Reading a minibinder against an Xcc1710-like domain

The starting design is a helical minibinder of 93 residues that lays its fourth helix across strands and a helix of its target, a bacterial Xcc1710-like domain-containing protein. All structures and binding effects here come from computation, not experiment.

Target sequence: MKLTLETSAANLISAWEPDAIRVGKNWLRGHLILSSQHIIRDWAVTAPEALQAHDLKPAIDLGPKIILLGTGNRMVLPDINLMTELASQGIGLEIMDTPAACRTYNVLIHEYRDVVAALFIG

Starting binder: SIDKEFLKELKEKVEKEAKKAKKSDDEQAIKDVVKTVIDYAIELYDYVKKIGKYEDILEELEYIIKQLIMFSHKRLSDLVKIYRLLDIIDRLL

Structure prediction before any mutation:
Amino acid sequence: MKLTLETSAANLISAWEPDAIRVGKNWLRGHLILSSQHIIRDWAVTAPEALQAHDLKPAIDLGPKIILLGTGNRMVLPDINLMTELASQGIGLEIMDTPAACRTYNVLIHEYRDVVAALFIG
Amino acid sequence: SIDKEFLKELKEKVEKEAKKAKKSDDEQAIKDVVKTVIDYAIELYDYVKKIGKYEDILEELEYIIKQLIMFSHKRLSDLVKIYRLLDIIDRLL
């Protein structure tokens, strides 16, 4: 059986470009959600300024204490109520551009497995 | 030009605060760290503003400072902002 669990590395992001990130040996394109244990591809969102809490449900379901929202190649603030709604669930929402989210994810994930990155890519 | 001695000294001060935040589960200790980090972030903001060509960094710093003032209530969330401050210093170095 070839079920592979990435149990060691935490899905570190080794490189980033305006339209892609590299996790392990793979360049990944399209908006995605990433944790130490999971990669969720084809995150069906369009724009960070239109993001709603239900769009973050796949990230929330991974059980994070913090979601790092990478809003693309520049920082864009979503609806003001989004942060408050996640806080009511005990989840901190941290908003930054996607390159900053990649760097922040890598710094934190070695010590804090409760970190999920939700990334707009491209 | 960039004053690297100033930035390295500021980085060391921010790293000291990050270590305090990592070691503490006490909410008041985290609030004390945040107060100190806000001062360092404002110092960095004023420095970068004087240079006059890092507008994206100024916007990022303003956001971080506002968030530290308004929404800092949890150790991990505060650590994220402290690490973002360190990342900014490293990009300037």

Along that fourth helix, binder L76, L79, V80 and Y83 cover a largely hydrophobic patch formed by target I66, L68, V107, L108 and Y112. Binder S77 and K81 meet target E94, while binder D87 pairs with target R103. From other helices, binder K22 reaches target E111 and binder Y63 rests on target M75 and L77. Each new design mutates the incumbent, the best binder so far, and is compared with it.

Design 1 combines Q67→G and S77→Y. Q67 grazes target M83, and S77 hydrogen-bonds to target E94. The predicted outcome is no real change in binding, so the incumbent stays. G67 makes no steady contact, while Y77 lies against target I66 and G92 and hydrogen-bonds to the target backbone at K65, G90 and G92. These gains may simply offset the lost bond to E94.

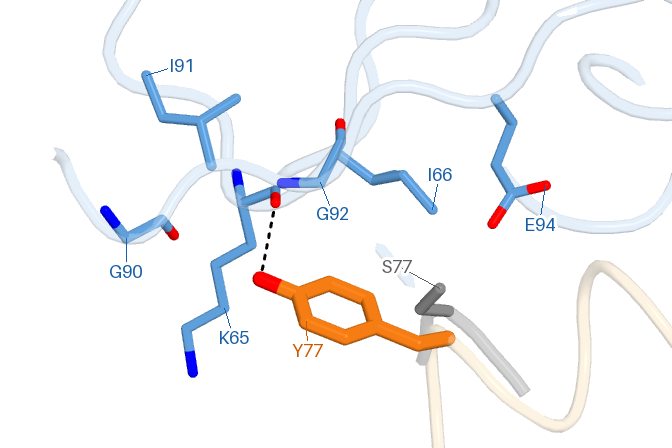
S77→Y near target K65, I66, G90, G92 and E94, with the old side chain gray, the new one orange and target residues blue. Here and below, any dashes link polar atoms that lie close in one sampled model; the text follows the consensus of the predictions, so the two can differ.

Design 2 makes Q67→E and R91→E, changing the light contact with target M83 and an arginine near the like charge of target R103. Computationally, it binds far less favorably than the incumbent and is dropped. No reliable bound arrangement emerges. A glutamate facing R103 looks attractive on paper, but there are no contacts to show what either mutation does.

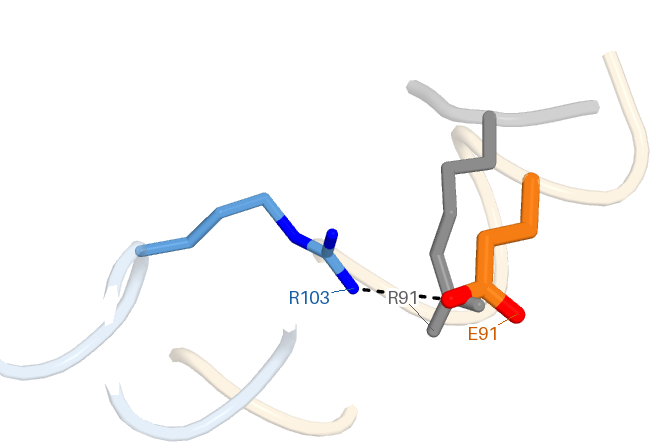
R91→E beside target R103.

Design 3 carries Q67→Y, S77→H, V80→N and R84→Y. Besides the Q67 and S77 contacts, this involves V80, which sits on target L68 and E94, and R84, which lies on target M96 and hydrogen-bonds to the backbone of target I95. The takeaway is that predicted binding deteriorates sharply, and the design is discarded. The model cannot place it with confidence. Burying a polar asparagine against L68 is one plausible cost among several.

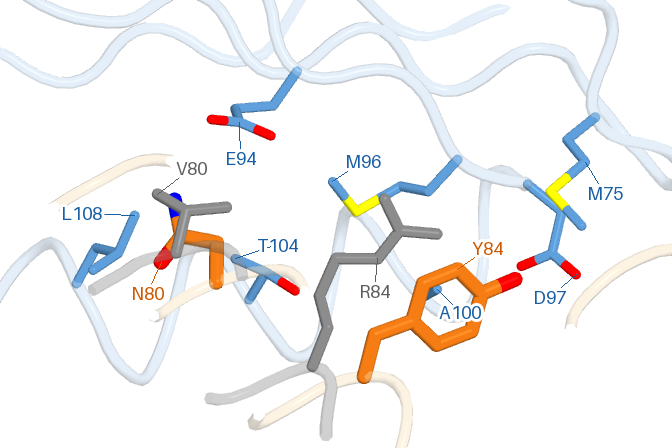
V80→N and R84→Y among target M75, E94, M96, T104 and L108.

Design 4 pairs K22→R with Y63→V. K22 forms a salt bridge with target E111, and Y63 covers target M75 and L77. The outcome is a predicted loss of binding, and neither mutation is kept. R22 preserves the bridge, but V63 reaches only M75. The likelier cause is therefore the short valine, which leaves L77 uncovered.

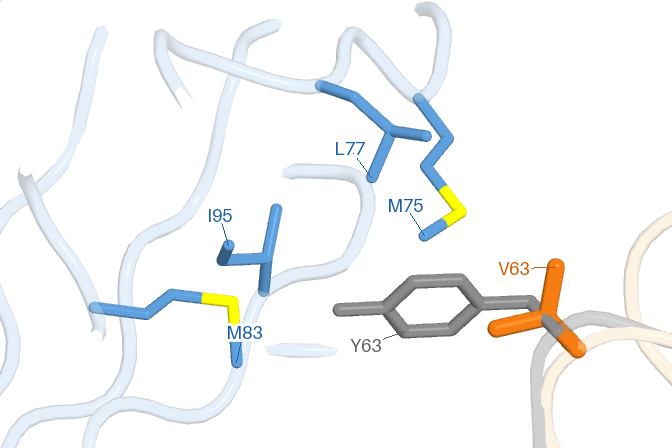
Y63→V near target M75, L77, M83 and I95.

Design 5 introduces I42→E and K81→R. I42 has no steady target contact, and K81 forms a salt bridge with target E94. In the model, this binder compares favorably with the incumbent and replaces it. R81 keeps the bridge, and E42 stays clear of the target. Arginine's broad charged tip may suit a carboxylate better, but the contacts do not explain the gain.

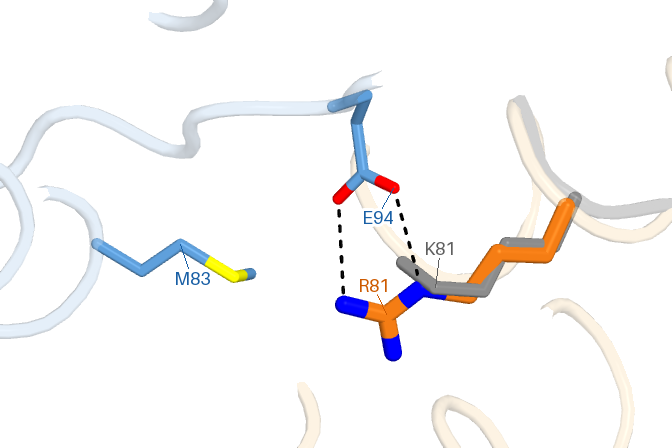
K81→R with target E94 and M83.

Design 6 makes K8→E, D39→G, H73→S and S77→Q. The first three residues have no lasting target contact, and S77 now only brushes target I66, G92 and E94. Here predicted binding improves, and all four mutations carry forward. Q77 lies on I66 and G92 and hydrogen-bonds to E94, binder K74 engages target G90, and binder R81 settles against E94. Glutamine's reach and polar tip plausibly suit this partly polar edge, though the other mutations, which remain off the interface, may contribute.

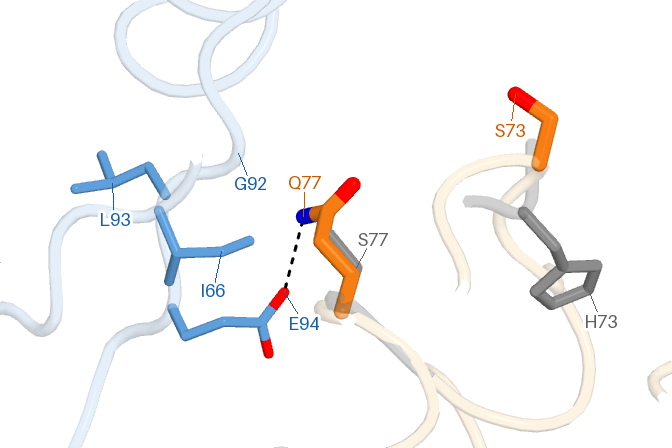
S77→Q and H73→S near target I66, G92, L93 and E94.

Design 7 tries S73→N, R84→H and R91→K. S73 is off the interface, R84 holds target M96 and the I95 backbone, and R91 remains near target R103. The result is no real change in computed binding, and the incumbent stands. H84 keeps M96 but gives up the backbone bond. Binder Y63 picks up a bond to that same residue, and K91 forms a salt bridge with target D97, so gains and losses may cancel.

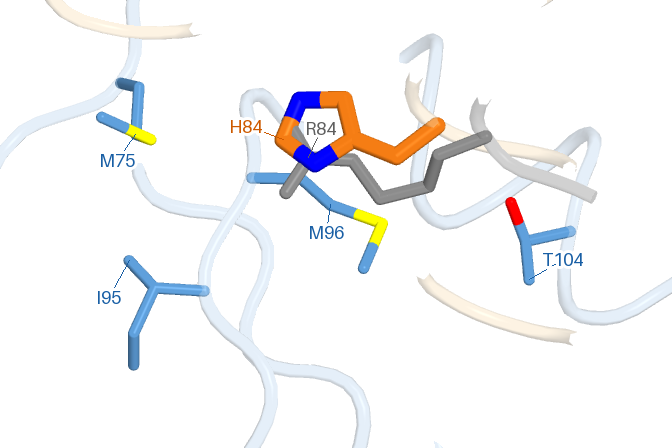
R84→H near target M75, I95, M96 and T104.

Design 8 combines L76→A, R81→F and R91→Y. L76 nestles against target I66 and Y112, R81 pairs with target E94, and R91 neighbors target R103. Computationally, it fares far worse than the incumbent and is set aside. It has no dependable docked structure. Alanine would cover less of the hydrophobic patch and phenylalanine cannot form a salt bridge, so either could be responsible.

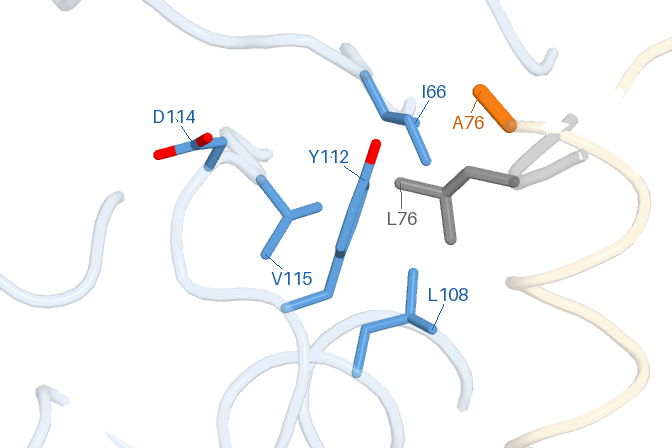
L76→A near target I66, L108, Y112 and V115.

Design 9 carries Q77→K, V80→H and Y83→L. Q77 touches target I66, G92 and E94, V80 sits on target L68 and E94, and Y83 covers target V107 and L108. The upshot is that predicted binding falls steeply, leaving the incumbent in place. The model finds no convincing way to seat this binder. A larger, polar histidine may fit poorly at 80, and leucine offers less surface at 83, but their effects cannot be separated.

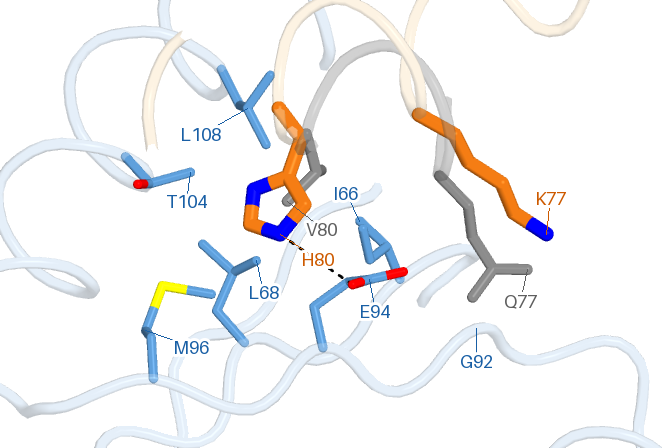
V80→H and Q77→K near target I66, L68, G92, E94 and L108.

Design 10 makes L76→A, L79→I, V80→F and R91→A. Both leucines touch target Y112, with L76 also on target I66; V80 rests on target L68 and E94, and R91 is near target R103. The outcome is a large predicted loss, and the design is dropped. Its placement is too uncertain to read contacts from. All the new side chains are nonpolar, which suggests that the patch needs a matching shape as well as hydrophobicity.

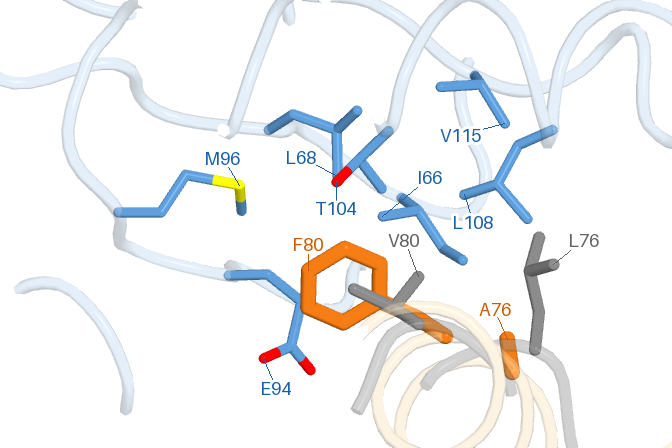
V80→F and L76→A near target I66, L68, M96, L108 and V115.

Design 11 pairs L76→W with Q77→Y. Both old residues touch target I66, with L76 also on target Y112 and Q77 on target G92 and E94. In the model, it binds much less favorably than the incumbent, which stays. W76 leaves I66 for target L108, E111 and Y112. Y77 trades E94 for target backbone bonds, and binder K74 loses target G90. Design 1 tolerated tyrosine at 77, so the bulky tryptophan is the stronger suspect, although giving up glutamine may also cost something.

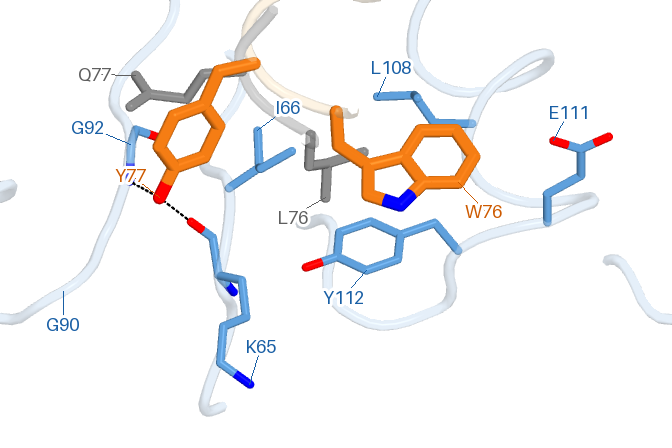
Q77→Y and L76→W near target K65, I66, G92, L108, E111 and Y112.

Design 12 introduces A21→L, R75→E and R91→F. Neither A21 nor R75 has a steady target contact, and R91 sits close to target R103. The takeaway is that predicted binding improves, making this the new incumbent. E75 forms a salt bridge with target R113, and binder L76 shifts from target Y112 to R113. L21 and F91 make no steady contact. The gain plausibly comes from adding a charge pair while removing a repulsion near R103.

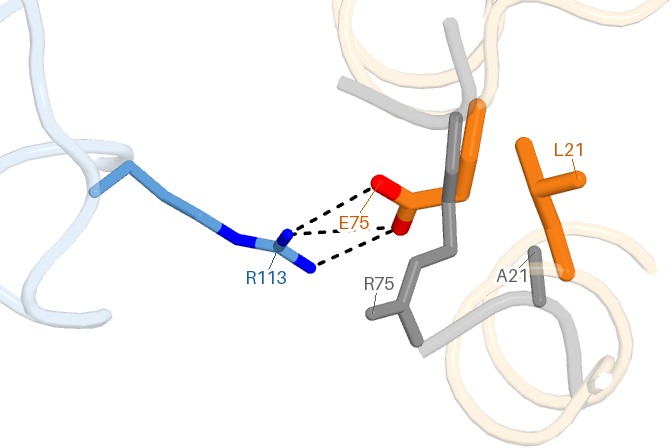
R75→E and A21→L, with target R113.

Design 13 tries L79→K and R84→K. L79 now skims target E111 and R113, while R84 lies on target M96 and A100, near R103. The computed result is a large loss of binding, so both mutations are discarded. K79 bridges to target E111 and K84 to target E94, but binder K22 loses E111 and binder E75 loses R113. The new salt bridges seem to come at the expense of existing ones.

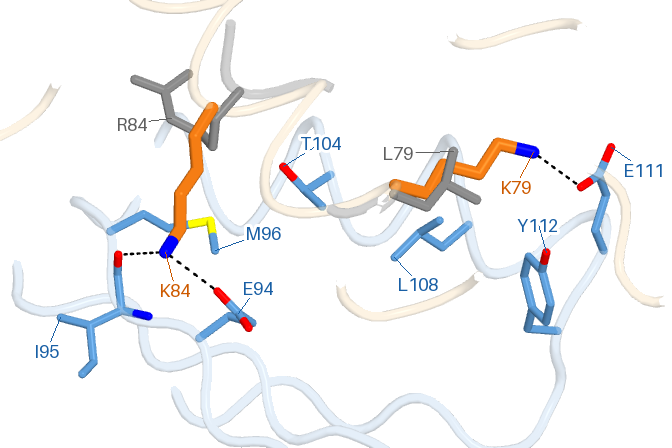
R84→K and L79→K near target E94, I95, M96, E111 and Y112.

Design 14 combines L76→I and Y83→R. L76 touches target I66 and R113, and Y83 spans target V107, L108 and E111, hydrogen-bonding to the glutamate. Computationally, it compares very poorly with the incumbent and is not kept. I76 retains the leucine's partners, whereas R83 holds only V107. Losing the aromatic ring over this target helix is the likelier cause, though isoleucine's different branching could matter too.

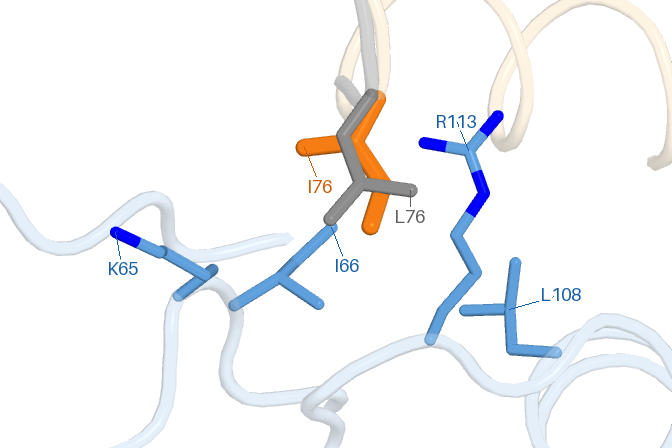
L76→I near target K65, I66, L108 and R113.

Design 15 makes D56→N and F71→T, at positions without steady target contacts. Here predicted binding improves, and this design becomes the incumbent. Neither new residue engages the target, and binder Q77 loses some packing against target E94. The contacts do not account for the gain.

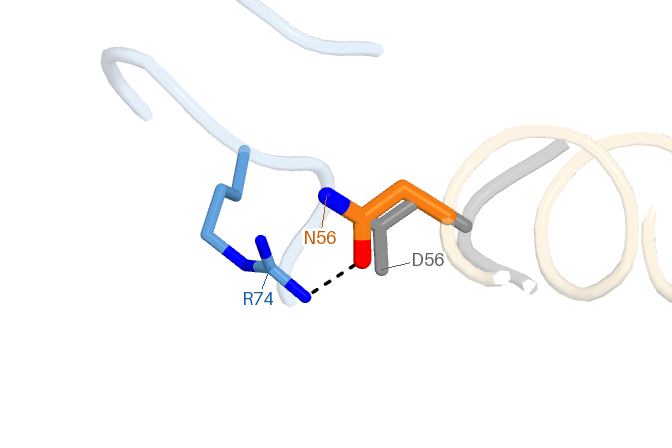
D56→N with target R74.

Design 16 pairs M70→K with R84→M. M70 is off the interface, while R84 lies on target M96 and A100, near R103, and now forms a salt bridge with target D97. The outcome is a large predicted loss, and the incumbent stays. K70 makes no steady contact, M84 keeps only M96, and binder E75 loses its bridge to target R113. An uncharged methionine seems a poor match for this mixed nonpolar and charged site.

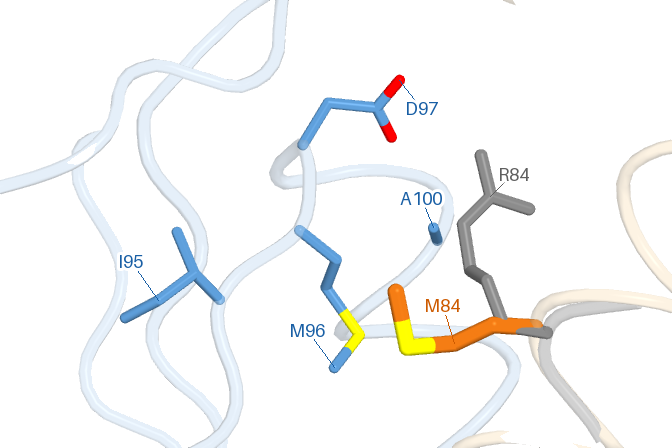
R84→M near target I95, M96, D97 and A100.

Design 17 carries Y63→F, Q67→E, L76→F and D87→I. Y63 covers target M75, L77 and I95, Q67 grazes target M83, L76 touches target I66 and R113, and D87 pairs with target R103. In the model, it binds far less favorably than the incumbent and is dropped. The binder shifts on the target. F63 keeps its partners, F76 reaches target I66, Y112 and V115, and I87 lies on target R103, T104 and V107. The added hydrophobic contact apparently cannot repay the lost salt bridges to R103 and R113.

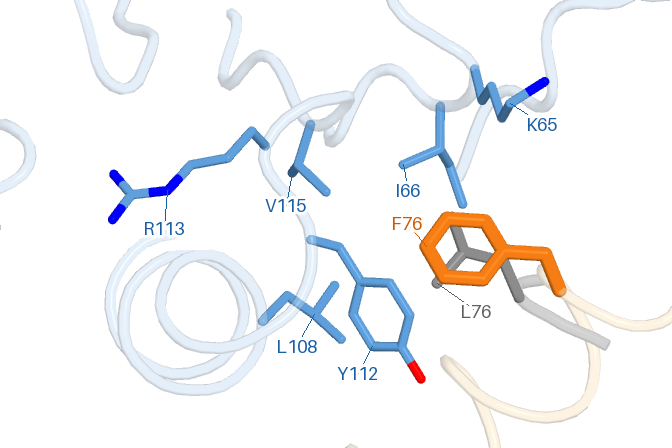
L76→F near target I66, L108, Y112, R113 and V115.

Design 18 makes I69→K, R84→M and I88→A. Neither isoleucine touches the target steadily, and R84 engages target M96, D97 and A100. The takeaway is that predicted binding deteriorates, and the incumbent is retained. K69 and A88 stay off the interface, M84 again holds only M96, and the bridge to target R113 again disappears. Seeing this with different companion mutations strengthens the case against methionine at 84.

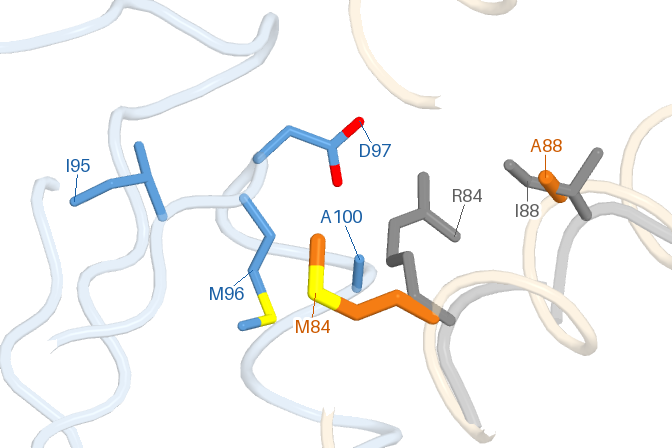
R84→M and I88→A near target I95, M96, D97 and A100.

The best binder overall is design 15, predicted to bind far better than the start, with a confidently modelled interface. It carries K8→E, A21→L, D39→G, I42→E, D56→N, F71→T, H73→S, R75→E, S77→Q, K81→R and R91→F.

Final binder: SIDKEFLEELKEKVEKEAKKLKKSDDEQAIKDVVKTVIGYAEELYDYVKKIGKYENILEELEYIIKQLIMTSSKELQDLVRIYRLLDIIDFLL

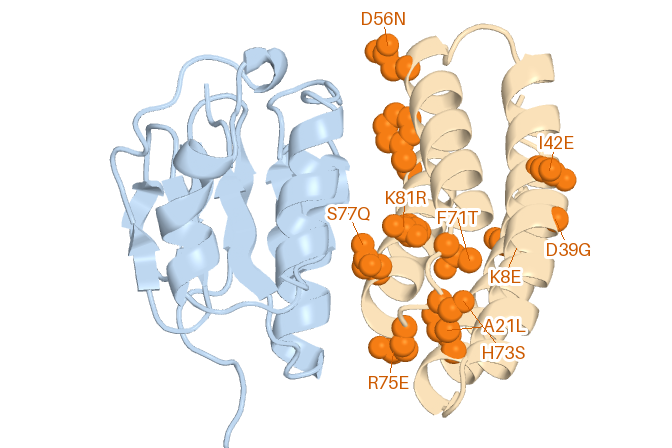
The whole final complex, with the target pale blue, the binder pale orange and side chains that differ from the start as orange spheres.

For this target, the predictions favor a closely fitted hydrophobic center on the binder's fourth helix: leucine at 76 against target I66 and R113, a compact valine at 80 over target I66, L68 and T104, and tyrosine at 83 across target V107, L108 and E111. An aromatic ring at binder 63 extends the cover to target M75, L77 and I95. Around this center they favor complementary polar groups, with binder Q77 and R81 on target E94, binder E75 on target R113, binder K22 on target E111, binder R84 on target M96 and D97, and binder D87 on target R103. Histidine appears tolerable at 84, and the best design leaves 91 uncharged.

The predictions argue against resizing or reshaping 76, putting polar or bulky groups at 80, giving up the rings at 63 and 83, placing methionine at 84, and buying new contacts at the cost of established salt bridges. Every mutation was made alongside others, so these preferences are inferences about individual positions.